# Minibinder design against a Chromobacterium DUF3304 domain-containing protein

The target was a DUF3304 domain-containing protein from Chromobacterium.

Target sequence: MTIEKRMPLLLLFATLLALTGCWEREPMNVPVASYNYTDHSVISIWVNKGWVGSVSYKQGGGSTCCVSLPYRYAPGTRITLDWDRYDCTVSNNECATKYKDKDWPIKRIHKVVEVPPYQAKDVAELQLAFLPNDEVRVYAESRGFRHVDHPSHKEFGTLLEWNRPLEGQWPKPNTTKPEASR

Starting binder: SYQAELNSLMGKIFNKIKALGIEPHKLIRVNPPKIVRLLNEGKSVILKTEDGKKVIVDKDFEVEIV

Here is the predicted structure of the unmutated complex.
């Protein structure tokens, strides 16, 4: 067997090995952490039809397993989010007063939410931020909302905080002033 | 905490329901705080899907199809 025949065969095998090395990485299973910046307790949360717990009003940071995310982010990556909240006009306190020991009314909300770009090494959890007027934000992050580089700071131009008064008006996203992020 | 315990108990119940072939997110009128309260009072809870499948959850958090 000549050197010339061995060289083409080696190139063929190397090409085939490279093609097999292009397999998709398995999805990563990440905890879900819910953060409720509203006056209405969220009593049931489903991400991609999987139970991920509940979160009382003005509380958050506890995590529940798990959601499957693609290891490699692709544009248009989405989750389905279904949640139930108490349907009191203003707050849980209204329900406690009006209904006392009776069943409180519940509202189910369904949304399809895009996941912002991520790298797998930077994702410790999927964060759900419940906001007034049944708005929600999703972050695939390892940093808390207080971290200076958390994407929510740039998005809202301010820090999301537990004790911010709820008037149904949050700072609007800052779409004209990009901030550096790390 | 109460919230962490609620999430854990409901997660176990839903996993058992899923193991019986029922998708838990399709259950109607699910109220987890009420469910856990009734179970802690020693009562059983019937959960239903929109298409009429039923499960019973007992005080020991065991589930059966009805």
């Amino acid at each position: 067997m000549t050197i010339e025949k061995r060289m083409p065969l080696l190139l063929l095998f190397a090409t085939l090995l490279a093609l097999t090395g292009c397999w998709e990485r398995e999805p990563m299973n990440v905890p879900v952490a819910s953060y409720n910046y509203t006056d209405h307790s969220v009593i049931s949360i489903w991400v991609n039809k999987g139970w991920v717990g509940s979160v009382s009003y003005k509380q958050g940071g506890g995590s529940t397993c798990c959601v499957s995310l693609p290891y490699r982010y692709a544009p248009g990556t989405r989750i389905t989010l279904d949640w139930d909240r108490y349907d009191c006009t203003v707050s849980n306190n209204e329900c406690a007063t009006k209904y006392k020991d009776k069943d409180w009314p519940i509202k189910r909300i369904h949304k399809v939410v895009e996941v912002p770009p991520y790298q797998a090494k930077d994702v410790a959890e999927l964060q759900l931020a419940f906001l007034p007027n049944d708005e929600v934000r999703v972050y695939a992050e390892s940093r808390g909302f207080r971290h200076v580089d958390h994407p929510s700071h740039k998005e809202f131009g301010t820090l999301l905080e537990w004790n911010r008064p709820l008037e149904g008006q949050w700072p609007k996203p800052n779409t004209t002033k990009p901030e550096a992020s790390r | 905490s109460y919230q962490a315990e609620l999430n854990s108990l409901m997660g176990k119940i839903f996993n058992k329901i899923k193991a019986l072939g029922i998708e838990p997110h399709k259950l109607i009128r699910v109220n987890p705080p009420k469910i856990v309260r009734l179970l802690n009072e020693g009562k059983s809870v019937i959960l239903k899907t929109e298409d009429g499948k039923k499960v019973i959850v007992d005080k020991d958090f065991e589930v059966e199809i009805v």

All structures and binding outcomes described here were predicted by computation, not measured.

## The first helix and its partners

For the first candidate, Q3→W + K34→R, the predicted binding outlook was neutral. Binder Q3 had hydrogen-bonded to target S54 and S56, whereas tryptophan packed against them. Arginine kept the salt bridge that binder K34 had made to target D103, as suits another long, positive side chain. The starting design remained the running best.

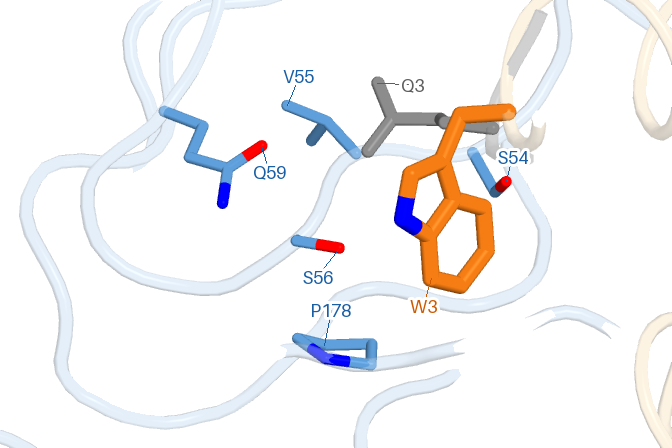
Q3→W beside target S54, V55 and S56, with the old side chain gray, the new one orange and target residues blue. In every panel, a dashed line is a polar contact in that particular model; some don't hold up in repeat predictions, and the text doesn't count them.

Per the model, L6→V probably did not alter affinity. Binder L6 only grazed target S54, and the shorter valine made no lasting contact, so there was apparently little to lose. The substitution was not kept.

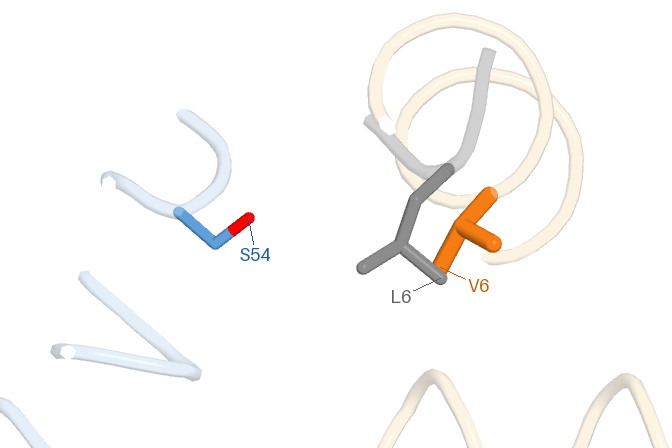
L6→V near target S54.

## The loop and helix facing target W46

For F14→K + H25→Q, the computed binding verdict was unfavorable. Binder F14 had rested against target W46 and W51, and binder H25 against target W46 and K49. With both rings replaced by flexible polar chains, the binder could not be placed reliably. Lost aromatic packing was a plausible cause, though neither substitution was tested alone.

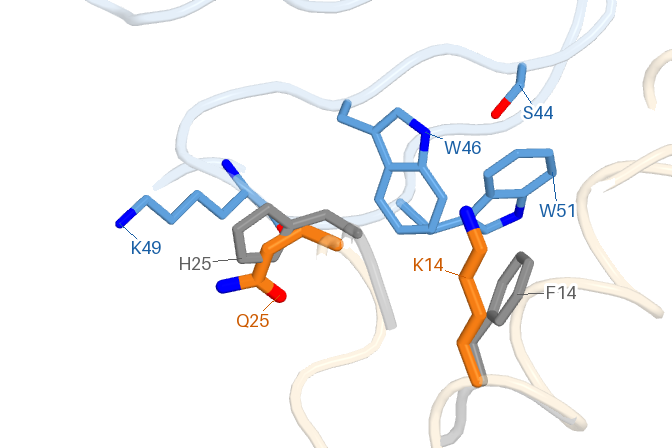
F14→K + H25→Q overlaid on the running best's pose, with target S44, W46, K49 and W51.

In silico, the affinity of H25→Y + R29→N improved greatly over the running best. Binder Y25 preserved the packing on target W46 and K49 and also reached target D82, packing against it and forming a hydrogen bond. A longer aromatic side chain tipped with a hydroxyl suits a tryptophan with an acid nearby.

Binder position 29 had no steady contact before or after, and binder N7 lost a backbone hydrogen bond to target W51. Tyrosine was thus the likelier source of the gain, although it was not isolated. Both substitutions were carried forward.

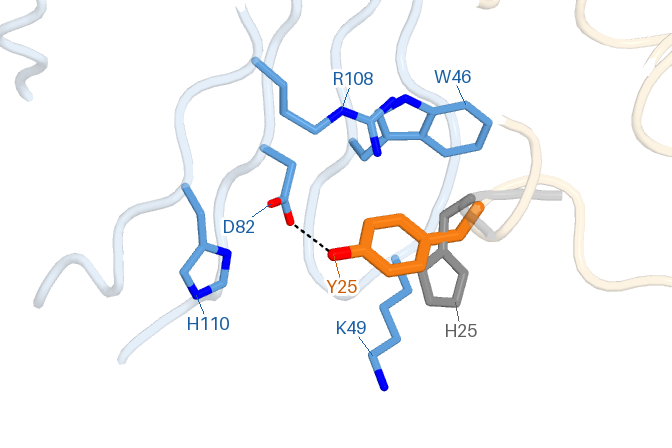
H25→Y among target W46, K49, D82, R108 and H110.

With N7→W + P32→F, predicted binding suffered. Binder N7 had hydrogen-bonded to both the backbone and side chain of target S54. Tryptophan instead packed on target W51, G53 and T64, and binder Q3 lost its bonds to target S54 and S56. Binder F32 touched target W51 but not I43, which proline had also reached. New backbone bonds from binder Y25 and L27 to target R108 apparently did not compensate.

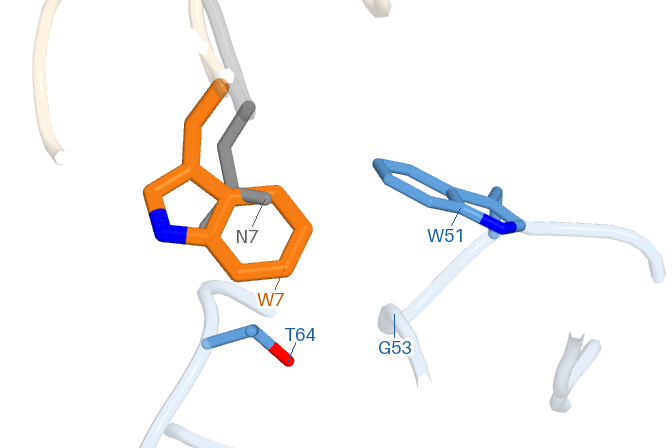
N7→W with target W51, G53 and T64, the earlier binder overlaid on the candidate's pose.

## The central loop and positions beyond the interface

The next candidate, N31→D + K48→E, was judged an improved binder by the model. Binder N31 had packed on target I106, while aspartate packed on and hydrogen-bonded to target Y86. A carboxylate is a good acceptor for a tyrosine hydroxyl, which may explain the gain. Binder Y25 also gained a backbone bond to target R108, and binder K34 lost its packing on target D103. Binder position 48 made no steady contact in either form, but its contribution could not be excluded. This became the running best.

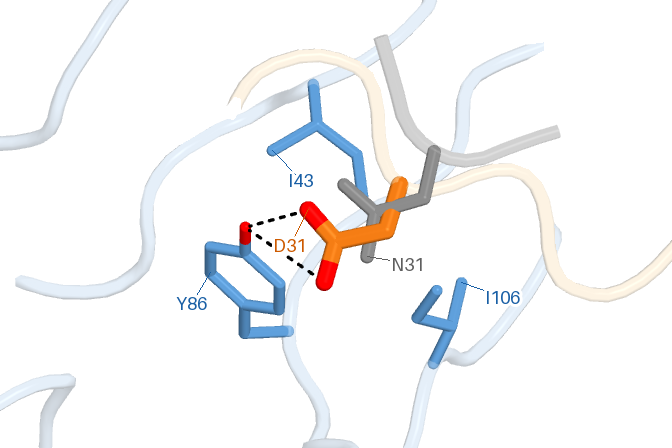
N31→D beside target I43, Y86 and I106.

For P24→F + V30→A, the predicted outlook was strongly negative. Binder P24 had only brushed target W46, and binder V30 had lightly touched target I43, S44, D84 and I106. The candidate had no dependable docked position. Such faint contacts hardly explained so large a loss; together the substitutions may have disturbed the loop carrying binder Y25 and D31.

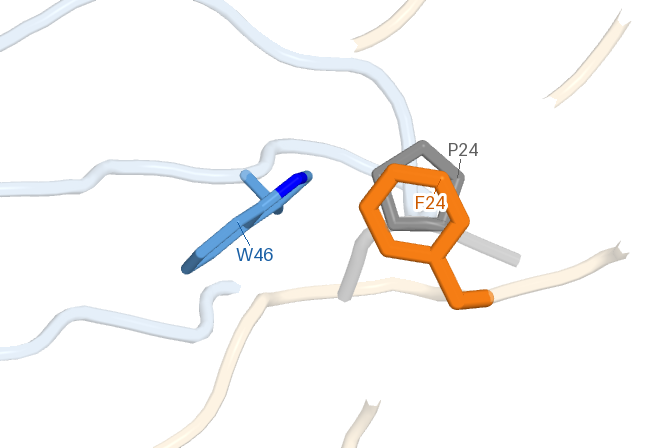
P24→F overlaid on the running best's pose, beside target W46.

According to the model, K12→M + N15→S probably left affinity unchanged. Both positions lay in the binder's first helix, and neither engaged the target steadily before or after. The running best stood.

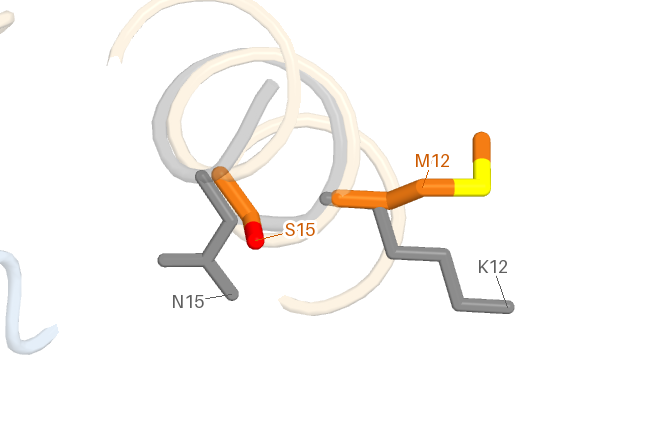
K12→M + N15→S, with no target residue near enough to draw.

The computed verdict on S44→T + T49→D was favorable. Binder position 44, in a loop, and position 49, in the first strand, had no persistent target contact in either design, so the contacts did not explain the gain. Both substitutions were carried forward.

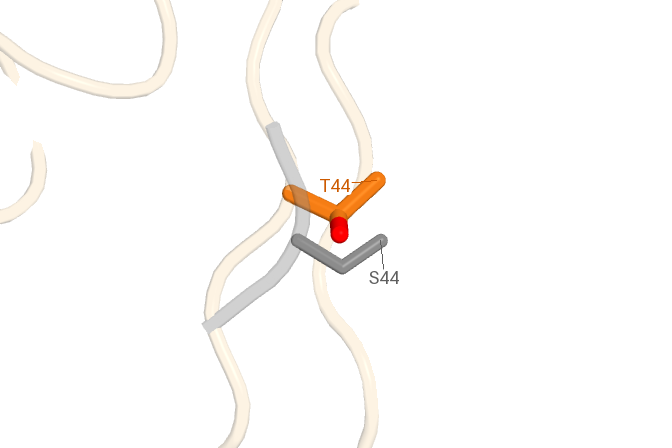
S44→T on the binder, with no target residue close enough to show.

## The first helix and the loop that follows it

In silico, the affinity of Q3→N + P24→S was on par with the running best. Binder Q3 had bonded to the backbones and side chains of target S54 and S56 and packed on V55. The shorter asparagine kept only a bond to target S56. Binder S24 hydrogen-bonded to target W46 where proline had packed. Binder F14 lost contact with that tryptophan, while binder L27 gained a backbone bond to target R108. Gains and losses may have balanced, and the pair was not kept.

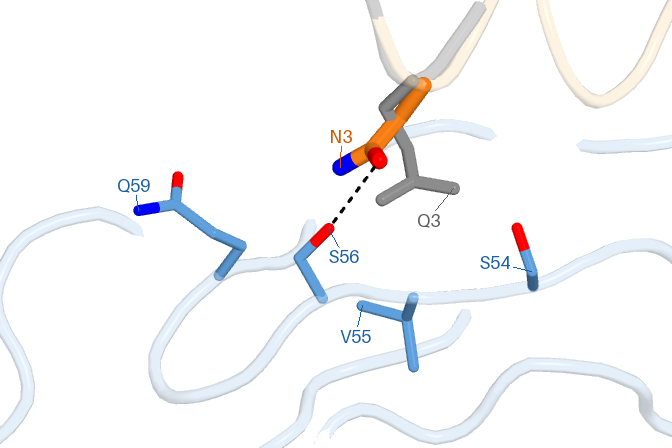
Q3→N beside target S54, V55, S56 and Q59.

With K12→M alone, predicted binding was essentially unaffected. Binder position 12 again stayed clear of the target. Elsewhere, the target's terminal R182 formed a salt bridge with binder D31 and packed on binder P33, but also approached the like-charged binder R37. These changes brought no net advantage, and lysine stayed.

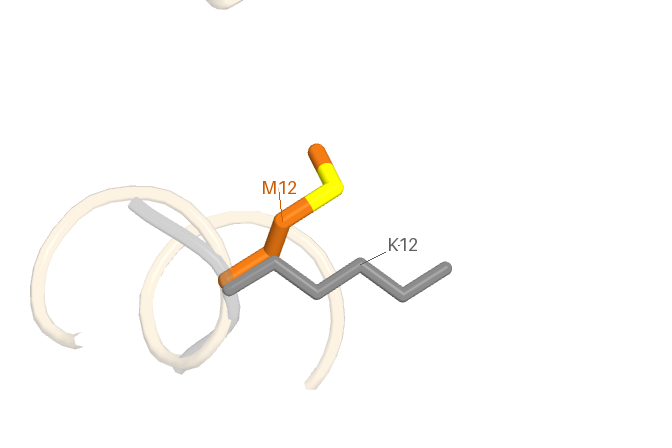
K12→M, with no target residue within drawing range.

The candidate P24→V + Y25→N was modelled as a severely impaired binder. Binder V24 packed on target W46 as proline had. Binder N25 still touched target W46 and K49 and kept the backbone bond to R108, but lost both the packing and the hydrogen bond with target D82. Binder L27 gained a backbone bond to target R108. The result fitted the idea that tyrosine's ring and reach mattered, although losing the rigid proline may have contributed.

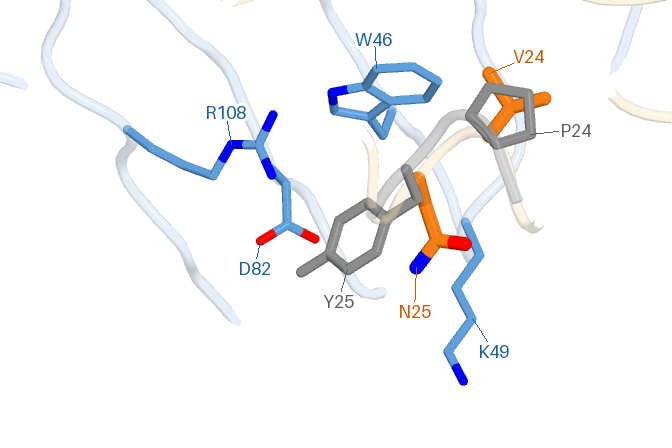
P24→V + Y25→N with target W46, K49, D82 and R108.

## Around the second helix

For I35→V, the predicted binding outlook was positive. Neither side chain at this position in the binder's second helix touched the target steadily. The substitution was tested alone, so the gain belonged to it, but the contacts offered no reason. It entered the running best.

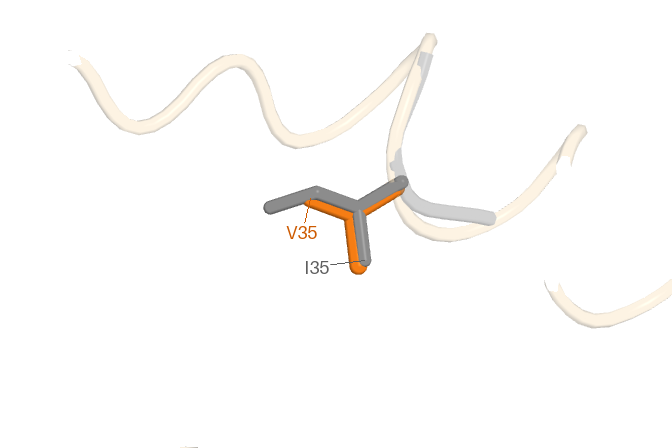
I35→V, with no target residue near enough to draw.

Per the model, D31→L probably lowered affinity. Binder D31 had hydrogen-bonded to target Y86 and packed on Y86 and I106. Leucine packed on target D103 and I106 but lost Y86. Binder K34 regained packing on target D103, while binder Y25 lost its backbone bond to target R108. This single substitution supported the inference that a hydrogen-bond acceptor for target Y86 was worth more than extra hydrophobic surface.

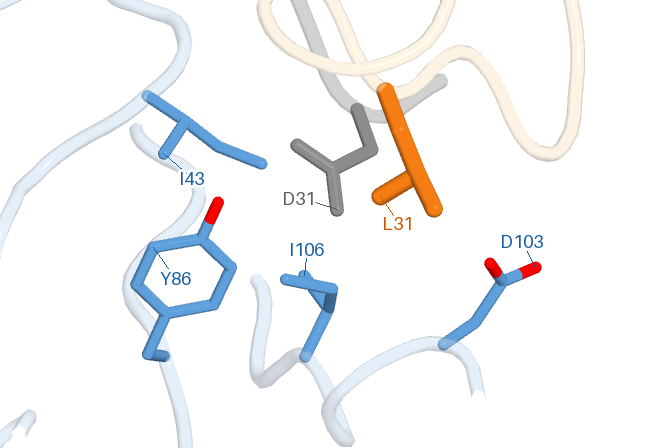
D31→L among target I43, Y86, D103 and I106.

## The helical contacts with target W51, I43 and S54

For F14→W + P33→E, the computed verdict was unfavorable. Binder W14 packed on target W46 and W51 just as phenylalanine had, whereas binder E33 gave up proline's contact with the hydrophobic target I43. Binder N7 regained its backbone bond to target W51, but binder Q3 lost its hold on target V55 and S56. Either the larger ring or the charged replacement for proline could have been responsible.

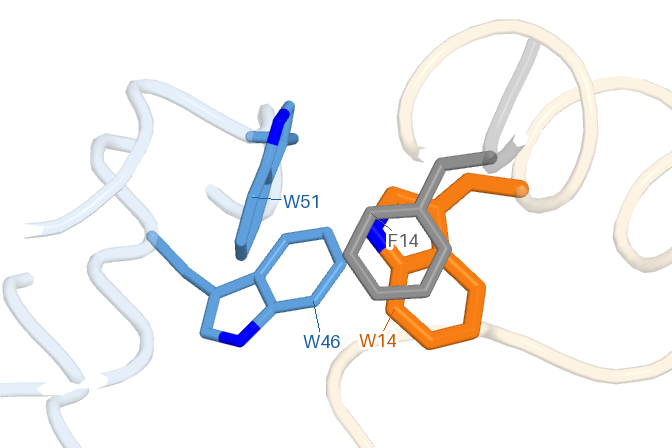
F14→W against target W46 and W51.

In silico, the affinity of L6→F declined relative to the running best. Like leucine, binder F6 only skimmed target S54, but the binder shifted on the target and its Q3 stopped packing on target V55. Since the smaller valine had been tolerated, the added bulk probably unsettled the helix's seating. Leucine was retained.

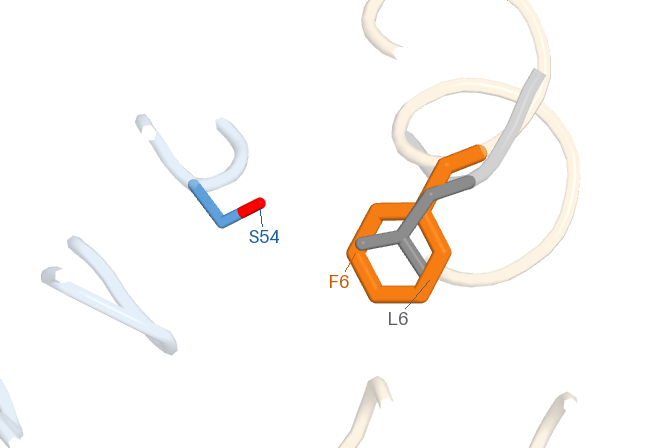
L6→F near target S54.

## The whole interface

The best design carried H25→Y + R29→N + N31→D + I35→V + S44→T + K48→E + T49→D. It was predicted to bind far better than the start, with a confidently modelled interface.

Final binder: SYQAELNSLMGKIFNKIKALGIEPYKLINVDPPKVVRLLNEGKTVILEDEDGKKVIVDKDFEVEIV

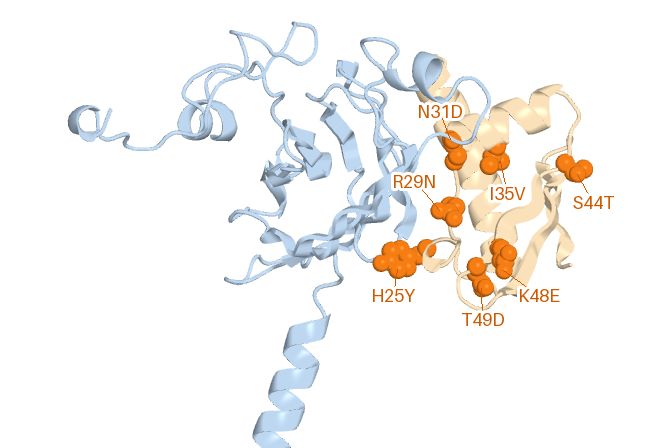
The final complex, with the target pale blue, the binder pale orange and side chains that differ from the start as orange spheres.

The predictions favored amide side chains at binder positions 3 and 7, bonding to target S54 and S56, and hydrophobic M10 and F14 against target W51 and W46. They favored tyrosine at binder position 25, which in the final model packed on target W46, K49, D82 and R108 and made a backbone bond to R108, though its earlier hydrogen bond to D82 was absent. Further along, they favored aspartate at binder position 31 for target Y86, prolines at 32 and 33 against target I43, and a positive side chain at 34 for target D103. Valine at binder position 35 helped without touching the target.

The clearest things to avoid, by prediction, were phenylalanine at binder position 6 and leucine at 31. Paired substitutions also argued, less directly, against losing the aromatic rings at 14 and 25, placing bulky rings at 7, 14, 24 or 32 in exchange for smaller residues, trimming V30, or making position 33 acidic.